# What Makes an Antibody Fit This HEPN Domain? Questions and Answers

What is the target? It is a HEPN domain-containing protein from Chitinophaga silvatica, possibly one domain of a longer chain.

Target sequence: MSCLKIKSEINFNAARHLQMKYYYPSVVHCAYYSCIQLMRHVLIFNIGLSDRQMEEDRKEYYPSLGVHQYLIERLTLELQNGDCDWKKFHNEIEELRKLRTRSDYQDKVISENNSQRSIILCYSIINCLKTFFIQDSVKSI

What is the starting design? It is an antibody Fv, one heavy and one light variable domain, with residues counted sequentially along each chain.

Starting design: VH: EVQLEQSGAELMKPGASVKISCKATGYDLEDYRMEWIKQRPGHSLEWIGEIDPYFGRIYYNEKVKGKVTFTADASSNTAYMQLSSLTSEDSAVYYCARGGSYFQYWGQGTTLTVSS VL: DIELTQSPATLSVTPGDSVSLSCRASQSIYIRLHWYQQKSHESPRLLIKYSNQLVSGIPSRFSGSGSGTDFTLSINSVETEDFGVYFCQQRYNRPVTFGGGTKLDIK

A model of the two together, with the target as the first chain:
Amino acid sequence: MSCLKIKSEINFNAARHLQMKYYYPSVVHCAYYSCIQLMRHVLIFNIGLSDRQMEEDRKEYYPSLGVHQYLIERLTLELQNGDCDWKKFHNEIEELRKLRTRSDYQDKVISENNSQRSIILCYSIINCLKTFFIQDSVKSI
Amino acid sequence: EVQLEQSGAELMKPGASVKISCKATGYDLEDYRMEWIKQRPGHSLEWIGEIDPYFGRIYYNEKVKGKVTFTADASSNTAYMQLSSLTSEDSAVYYCARGGSYFQYWGQGTTLTVSS
Amino acid sequence: DIELTQSPATLSVTPGDSVSLSCRASQSIYIRLHWYQQKSHESPRLLIKYSNQLVSGIPSRFSGSGSGTDFTLSINSVETEDFGVYFCQQRYNRPVTFGGGTKLDIK
């Protein structure tokens, strides 16, 4: 089990505990980074890209994208092949990224609804990644 | 029933331009990348490039940059590839394919013949 | 560009024989290697995705193996409809590249 996969699980559990304590901006933060860590795990261990290869690929072919946007685009390419609802994945991770920007950087309140939404998004995104790349013992088309 | 229907064979003179179409049925063209692939007689397949209509991105193989233009028309669910300044090296079968990491759905191919 | 080298260029077999076709990548592409069959006057047909995943509707006599740089397509008990040209393809990085092909002929 990779450390990234374990850290992703820890961050998801932390988000749920922080929700019970009304620490809503921290919930969004942990939910987002749970997804990022699992996305990095998939790219490294299931797709087989090193950190160096990802940075070189981003600079050469995706120069307008930041690091997290690159991870999203690279995984979306794989999801566009199959039965996975890649539009749902893409829309959900982009929504969560916007919530994280709000929680981490903007002078704006994070409501209970925003916080709960981040947990719902995180769960959905993680299930997509596990089903398609990690735990898929079911035949894909 | 995903299907890709390409325009018919073309006989062209050197220096002309040609536009090959690829009409998608069974899915929305805007939701998937479209790949274009060239195959000269007796040769392997050569990737020309792709268009991603959803994100508005186009990638050309460096070897064909300046020769090829991709467009897509959502209202007709049709992708297009235009080849300019034709030479005998452009004589080939051209395929469209629905994109991704691998290509499950292919058009039937369009034969282009460029002869003086 | 990632170069894919296929061997042999031509393989002649009798129906019922088992065969293996090779594809070698110029750098590691992990499992990002796909296999196609192309019959005369037809579009390519996807057989195997991600090195070893059989595509739905493809006969189970086809199988794939390998990771990194060395990949194999195997056909167990070749049938007369299996003849044609076989290509490998990668999209680990751009540009997408194909191997030169292996022609499978029946003796």

How does it sit? The heavy chain covers the target's helical surface. Asp31 pairs with the target's Lys87, Tyr54 packs on Trp86 and Lys87, Arg57 pairs with Glu73, and Ser101 hydrogen-bonds to Glu78. The light chain reaches toward the loops: Tyr30 packs on Ile47 and Gly48, Tyr50 hydrogen-bonds to Glu78 and Asn81, and Tyr92 and Arg94 meet the stretch from Leu49 to Tyr62.

How sure is any of this? Structures and binding effects alike are computed here, not measured, and only experiments could confirm them.

## 1. Heavy Tyr102 to Leu with light Asn93 to Leu

Heavy Tyr102 packs on the target's Asn81, while light Asn93 only grazes Asp57. Imagine a version of this binder that differs from the starting design only by heavy Tyr102 to Leu and light Asn93 to Leu. How would its affinity for the target compare?

Prediction: Higher affinity than the reference, so this variant becomes the best design so far. Heavy Leu102 still packs on Asn81 and adds a hydrogen bond to it through its own backbone. Light Leu93 now packs on Leu49 and Asp57. A nonpolar side chain against Leu49 probably helps, though the two substitutions are not separated.

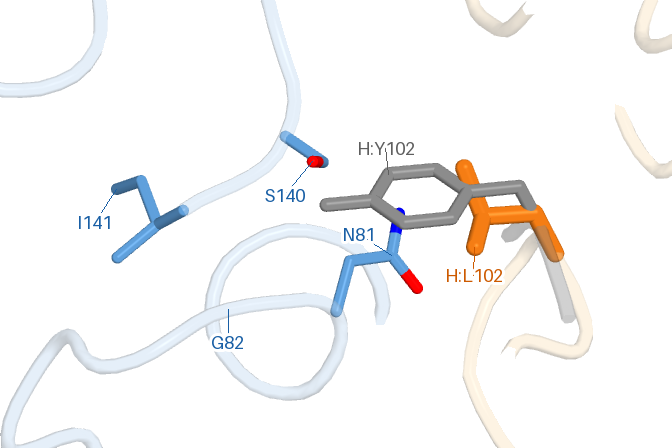
Heavy Tyr102 to Leu, with the old side chain in gray, the new one in orange and the target's Asn81, Gly82, Ser140 and Ile141 in blue. Throughout, dashed lines are the polar contacts of just the one model drawn; some don't hold up in repeat predictions, and the text doesn't count them.

## 2. Heavy Tyr54 to Trp with heavy Ser101 to Arg

Heavy Tyr54 packs on the target's Trp86 and Lys87 and hydrogen-bonds to Asn91. Heavy Ser101 packs on Leu77 and hydrogen-bonds to Glu78 and Asn81. Tell me whether heavy Tyr54 to Trp plus heavy Ser101 to Arg leaves the binder binding the target better or worse than the best design so far.

Prediction: Much worse, so the best design so far stays. The model finds no reliable placement for either new side chain, so there are no contacts from which to explain the drop or divide the blame. Both replacements are bulkier than the originals, which may make them hard to fit.

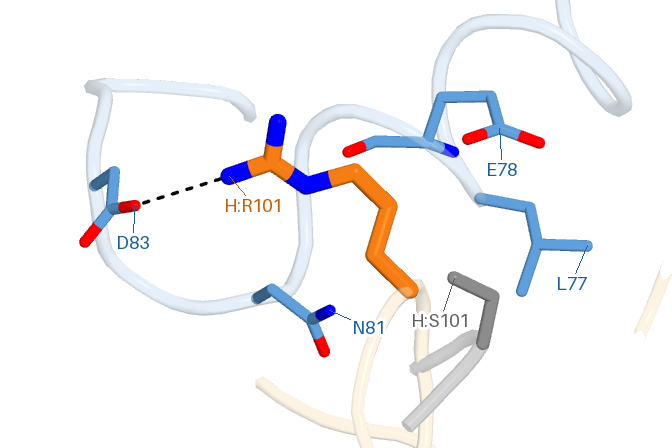
Heavy Ser101 to Arg, shown with the target's Leu77, Glu78, Asn81 and Asp83.

## 3. Light Arg32 to Gln

Light Arg32 packs on the target's Ile47, hydrogen-bonds to the backbone of Asn46 and forms a salt bridge with Glu78. So if I introduce light Arg32 to Gln, does binding go down?

Prediction: No, it is expected to go up, and this variant becomes the best design so far. Gln32 hydrogen-bonds to the backbone of Ile47 but gives up the salt bridge. The listed contacts do not explain the gain; they show only that a neutral polar side chain can still serve this spot.

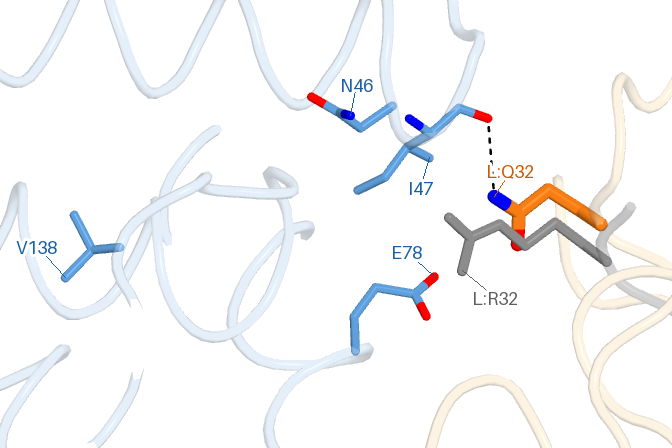
Light Arg32 to Gln, shown with the target's Asn46, Ile47, Glu78 and Val138.

## 4. Light Tyr92 to His with light Arg94 to Leu

Light Tyr92 packs on the target's Gly48, Leu49 and Gln53, and its side chain hydrogen-bonds to Gln53 and to the backbone of Gly48. Light Arg94 packs on Tyr61 and Tyr62 and hydrogen-bonds to Tyr62. Tighter or looser binding after light Tyr92 to His and light Arg94 to Leu?

Prediction: Much looser, so the best design so far stays. His92 keeps Gly48 and Leu49 but loses Gln53, and Leu94 keeps only its packing on Tyr61. Lost polar contacts may contribute, but they do not settle why the drop is so large, or which substitution matters more.

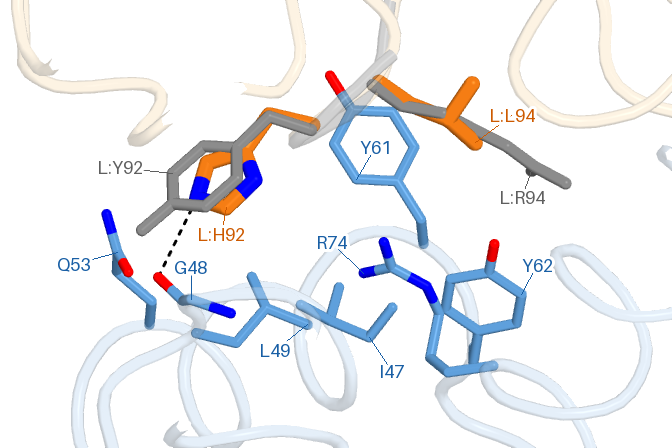
Light Tyr92 to His and Arg94 to Leu, shown with the target's Ile47, Gly48, Leu49, Gln53, Tyr61, Tyr62 and Arg74.

## 5. The same light pair with heavy Asp52 to Ser and light Arg91 to Tyr

Light Tyr92 to His and Arg94 to Leu return, replacing the same contacts as before. They are joined by heavy Asp52 to Ser, where the aspartate lies near the target's like-charged Glu73, and light Arg91 to Tyr, where the arginine packs on Leu77. Does this set of four strengthen how the binder holds onto the target?

Prediction: Yes, binding is modelled as stronger, and this variant becomes the best design so far. Ser52 makes no steady contact, Tyr91 still packs on Leu77, His92 hydrogen-bonds to the backbones of Ile47 and Gly48, and Leu94 packs on Tyr61. Removing a negative charge near Glu73 plausibly helps. The two added substitutions together turn a poor pair into a favorable set, but neither is isolated.

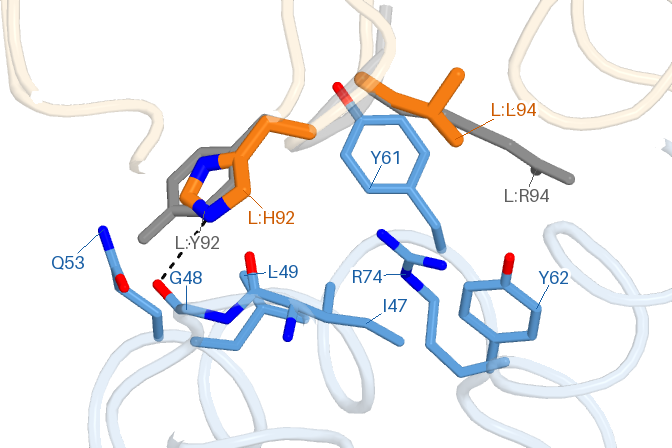
Light Tyr92 to His and Arg94 to Leu within the set of four, shown with the target's Ile47, Gly48, Leu49, Gln53, Tyr61, Tyr62 and Arg74.

## 6. Heavy Ser101 to Lys

Heavy Ser101 packs on the target's Leu77, hydrogen-bonds to Glu78 and Asn81, and shares a backbone-to-backbone hydrogen bond with Leu77. Imagine a version of this binder that differs from the best design so far only by heavy Ser101 to Lys. How would its affinity for the target compare?

Prediction: Much lower affinity than the reference, so the best design so far stays. Lys101 gains a salt bridge with Glu78 but loses the backbone link to Leu77, and it sits near the target's Arg74. Repulsion between these two positive charges is a likely cost.

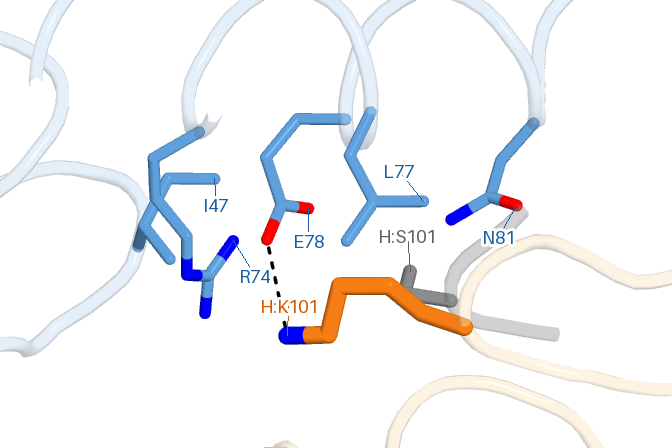
Heavy Ser101 to Lys, shown with the target's Ile47, Arg74, Leu77, Glu78 and Asn81.

## 7. Light Leu94 to Pro

Light Leu94 packs on the target's Tyr61. Tell me whether light Leu94 to Pro leaves the binder binding the target better or worse than the best design so far.

Prediction: Neither; binding is expected to look about equal, and the best design so far stays. Pro94 packs on Tyr61 and also on Asp57. Both side chains are nonpolar, which may be why the swap matters little.

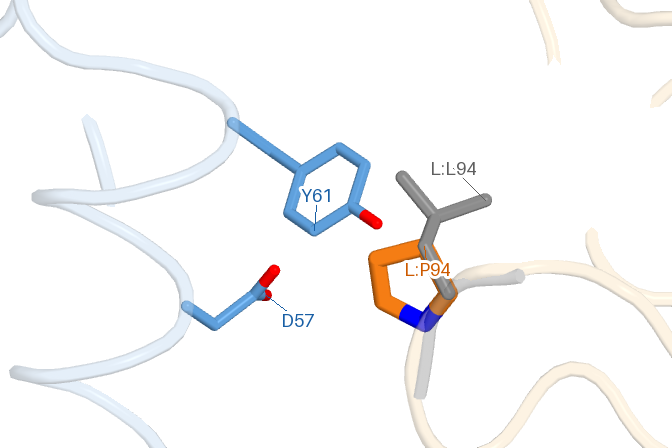
Light Leu94 to Pro, shown with the target's Asp57 and Tyr61.

## 8. Heavy Asp31 to Glu, Tyr54 to Leu and Gly100 to Leu with light Tyr91 to Gln

Heavy Asp31 pairs with the target's Lys87. Heavy Tyr54 packs on Trp86, Lys87 and His90 and hydrogen-bonds to His90. Heavy Gly100 lies lightly against Leu77, Gln80 and Asn81, and light Tyr91 packs on Leu77. So if I introduce heavy Asp31 to Glu, Tyr54 to Leu and Gly100 to Leu, plus light Tyr91 to Gln, does binding go down?

Prediction: Yes, it is expected to drop sharply, and the best design so far stays. None of the four new side chains settles into a trustworthy position, so the contacts offer no explanation. Losing two aromatic rings may hurt, but the substitutions cannot be told apart.

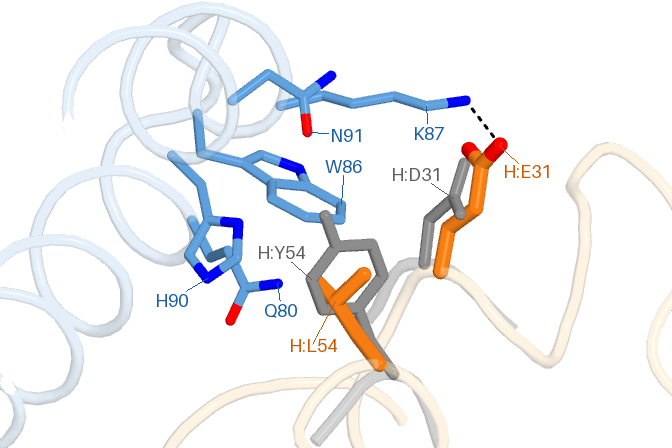
Heavy Asp31 to Glu and Tyr54 to Leu, shown with the target's Gln80, Trp86, Lys87, His90 and Asn91.

## 9. Light Tyr30 to Ile with light Tyr91 to Met

Light Tyr30 packs on the target's Asn46, Ile47 and Gly48, and its side chain hydrogen-bonds to the backbone of Phe45. Light Tyr91 packs on Leu77. Tighter or looser binding after light Tyr30 to Ile and light Tyr91 to Met?

Prediction: Looser, so the best design so far stays. Ile30 touches only Gly48, while Met91 still packs on Leu77. Isoleucine's side chain cannot hydrogen-bond, a likely part of the loss, though Met91 may share in it.

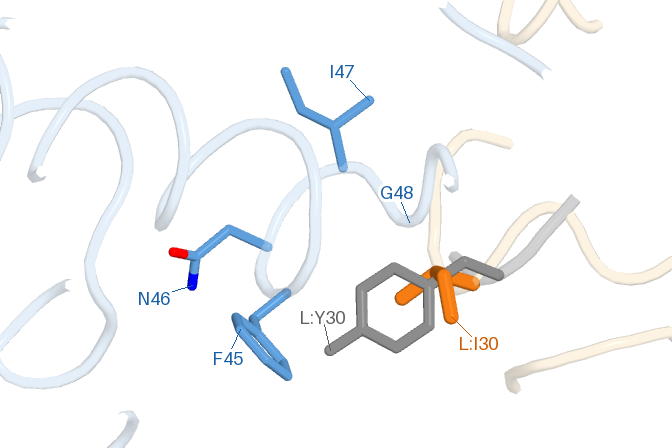
Light Tyr30 to Ile, shown with the target's Phe45, Asn46, Ile47 and Gly48.

## 10. Heavy Arg57 to Val with light Tyr91 to Arg

Heavy Arg57 forms a salt bridge with the target's Glu73 and packs on Tyr62 and Leu65. Light Tyr91 packs on Leu77. Does heavy Arg57 to Val with light Tyr91 to Arg strengthen how the binder holds onto the target?

Prediction: No, binding is modelled as much weaker, and the best design so far stays. Val57 makes no steady contact, while Arg91 still packs on Leu77. Valine has no charge to offer Glu73, which probably matters even though heavy Arg33 now pairs with that residue. The share due to Arg91 is unknown.

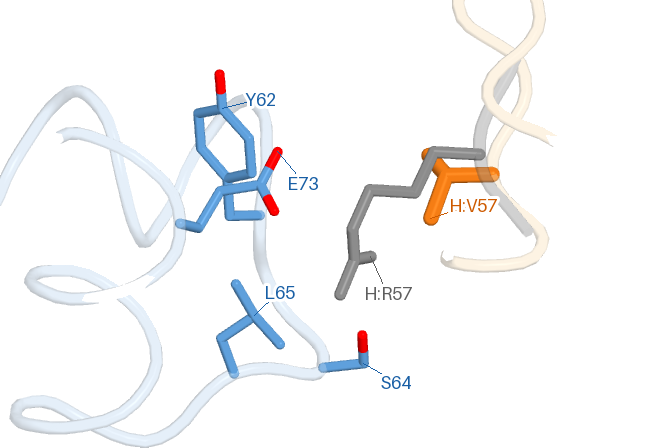
Heavy Arg57 to Val, shown with the target's Tyr62, Ser64, Leu65 and Glu73.

## 11. Heavy Arg98 to Lys

Heavy Arg98 makes only a marginal contact with the target's Gln80. Imagine a version of this binder that differs from the best design so far only by heavy Arg98 to Lys. How would its affinity for the target compare?

Prediction: Comparable affinity, roughly unchanged, so the best design so far stays. Lys98 has the same slight contact with Gln80. The positive charge is kept at a place that touches little, which likely explains the small effect.

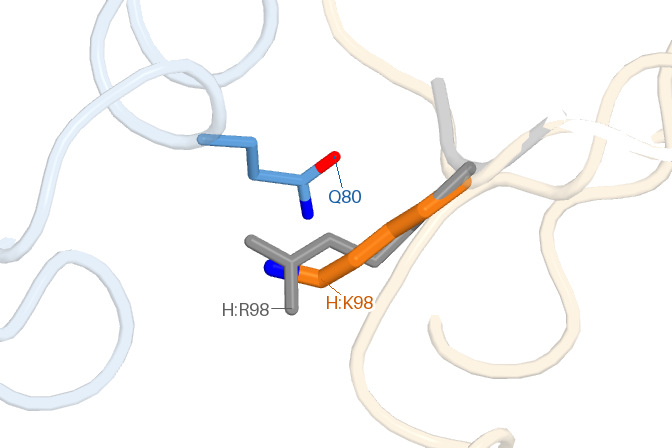
Heavy Arg98 to Lys, shown with the target's Gln80.

## 12. Light His92 to Ile

Light His92 packs on the target's Leu49, and its side chain hydrogen-bonds to the backbones of Ile47 and Gly48. Its own backbone hydrogen-bonds to Arg74. Tell me whether light His92 to Ile leaves the binder binding the target better or worse than the best design so far.

Prediction: Neither; binding is expected to stay about equal, and the best design so far stays. Ile92 loses the side-chain hydrogen bonds but keeps the packing on Leu49 and the backbone link to Arg74. Nonpolar contact with Leu49 may make up for the lost polar ones.

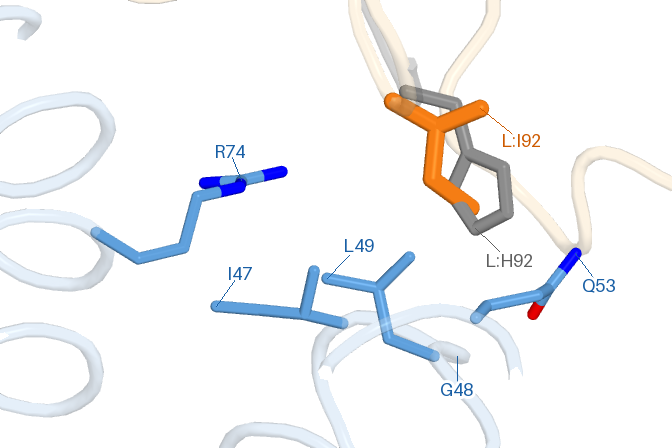
Light His92 to Ile, shown with the target's Ile47, Gly48, Leu49, Gln53 and Arg74.

## 13. Heavy Tyr54 to Arg with heavy Gln104 to Lys

Heavy Tyr54 packs on the target's Trp86, Lys87 and His90 and hydrogen-bonds to His90. Heavy Gln104 has no steady contact with the target. So if I introduce heavy Tyr54 to Arg and heavy Gln104 to Lys, does binding go down?

Prediction: Yes, it is expected to drop, and the best design so far stays. Arg54 packs only on Trp86, and Lys104 still makes no steady contact. A positive charge suits the neighborhood of Lys87 poorly, a likely factor, though the pair was not split.

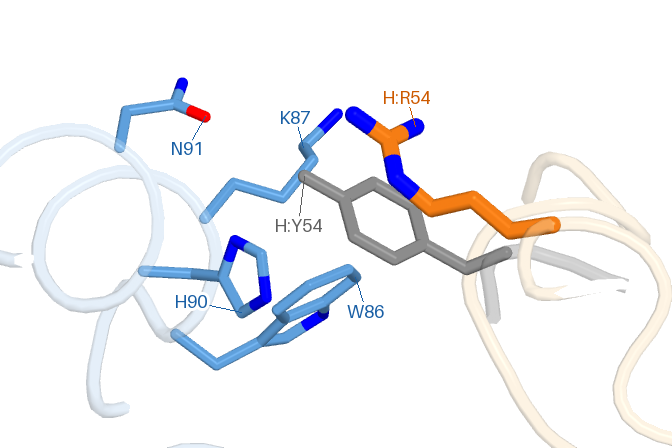
Heavy Tyr54 to Arg, shown with the target's Trp86, Lys87, His90 and Asn91.

## 14. Light Tyr91 to Trp

Light Tyr91 packs on the target's Leu77. Tighter or looser binding after light Tyr91 to Trp?

Prediction: Neither, really; binding is modelled as about the same, and the best design so far stays. Trp91 still packs on Leu77 and adds a backbone hydrogen bond to Arg74. One large aromatic side chain replaces another, which probably explains the tolerance.

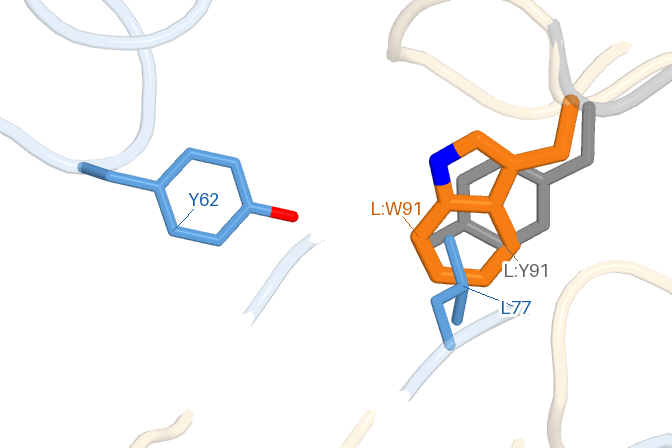
Light Tyr91 to Trp, shown with the target's Tyr62 and Leu77.

## 15. Heavy Ser101 to Val with light Gln32 to Arg

Heavy Ser101 packs on the target's Leu77 and hydrogen-bonds to Glu78 and Asn81. Light Gln32 packs on Ile47 and hydrogen-bonds to its backbone. Does heavy Ser101 to Val with light Gln32 to Arg strengthen how the binder holds onto the target?

Prediction: No, binding is expected to become much weaker, and the best design so far stays. Val101 keeps Leu77 and a backbone hydrogen bond to Asn81 but loses its link to Glu78. Arg32 pairs with Glu78 yet sits near the like-charged Arg74. Valine's nonpolar side chain cannot replace serine's hydrogen bonding, a plausible cause, but the two effects are not separated.

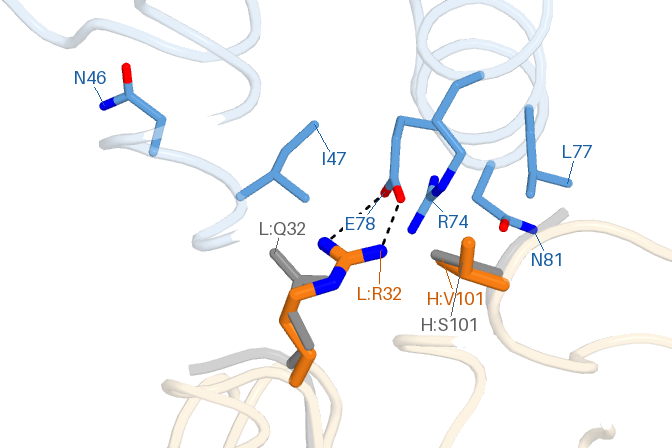
Heavy Ser101 to Val and light Gln32 to Arg, shown with the target's Asn46, Ile47, Arg74, Leu77, Glu78 and Asn81.

## 16. Light Tyr30 to Glu, Tyr50 to Val, Tyr91 to Trp and Leu93 to Phe

Light Tyr30 packs on the target's Asn46, Ile47 and Gly48 and hydrogen-bonds to the backbone of Phe45. Light Tyr50 hydrogen-bonds to Glu78 and Asn81, Tyr91 packs on Leu77, and Leu93 packs on Leu49, Gln53 and Asp57. Imagine a version of this binder that differs from the best design so far only by light Tyr30 to Glu, Tyr50 to Val, Tyr91 to Trp and Leu93 to Phe. How would its affinity for the target compare?

Prediction: Much lower affinity than the reference, so the best design so far stays. Glu30 packs only on Gly48, Val50 makes no steady contact, Trp91 keeps Leu77, and Phe93 keeps only Gln53. Valine cannot replace tyrosine's hydrogen bonds, a likely part of the loss. Trp91 changes little when tried alone, so the other three are the stronger suspects.

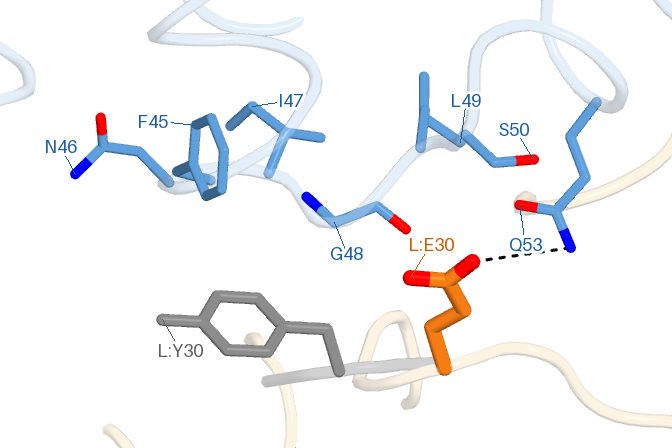
Light Tyr30 to Glu, shown with the target's Phe45, Asn46, Ile47, Gly48, Leu49, Ser50 and Gln53.

## Which design comes out best?

The best overall is the variant from question 5. Relative to the start, it carries heavy Ser52 and Leu102 and light Gln32, Tyr91, His92, Leu93 and Leu94. Its predicted binding is far better than the starting design's, but whether it really binds is unknown.

Final design: VH: EVQLEQSGAELMKPGASVKISCKATGYDLEDYRMEWIKQRPGHSLEWIGEISPYFGRIYYNEKVKGKVTFTADASSNTAYMQLSSLTSEDSAVYYCARGGSLFQYWGQGTTLTVSS VL: DIELTQSPATLSVTPGDSVSLSCRASQSIYIQLHWYQQKSHESPRLLIKYSNQLVSGIPSRFSGSGSGTDFTLSINSVETEDFGVYFCQQYHLLPVTFGGGTKLDIK

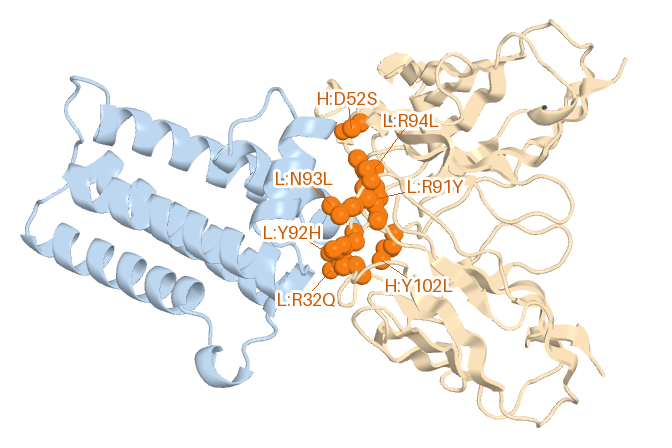
The whole final complex, with the target in pale blue, the binder in pale orange and the side chains that differ from the start as orange spheres.

## What does this target want from a binder?

Which heavy-chain positions carry the interface? The predictions favor a small polar serine at 101, against the target's Leu77, Glu78 and Asn81. Lysine there is much worse on its own, and arginine and valine appear only in losing combinations. They also favor tyrosine at 54, facing Trp86, Lys87 and His90, and arginine at 57, paired with Glu73; every replacement at these two positions loses, though always alongside other substitutions. Serine at 52, which avoids a negative charge near Glu73, and leucine at 102 both belong to winning sets, without being isolated.

What should the light chain offer? Tyrosine at 30 and 50 looks worth keeping, for contacts with the Phe45 to Gly48 stretch and with Glu78 and Asn81, though again the evidence comes from combinations. Neutral glutamine at 32 is favored over arginine by a direct comparison. At 91, tyrosine and tryptophan serve about equally well against Leu77. Position 92 accepts histidine or isoleucine beside Leu49, and 94 accepts leucine or proline beside Tyr61. Leucine at 93 suits Leu49, Gln53 and Asp57.

What is best avoided? The predictions warn against added positive charge near Arg74 and Lys87, and against trading away well-placed polar contacts. A new salt bridge is no guarantee: lysine at heavy 101 gains one and still fares much worse. Context counts too, since light His92 and Leu94 do poorly as a pair but belong to the best design once heavy Ser52 and light Tyr91 join them.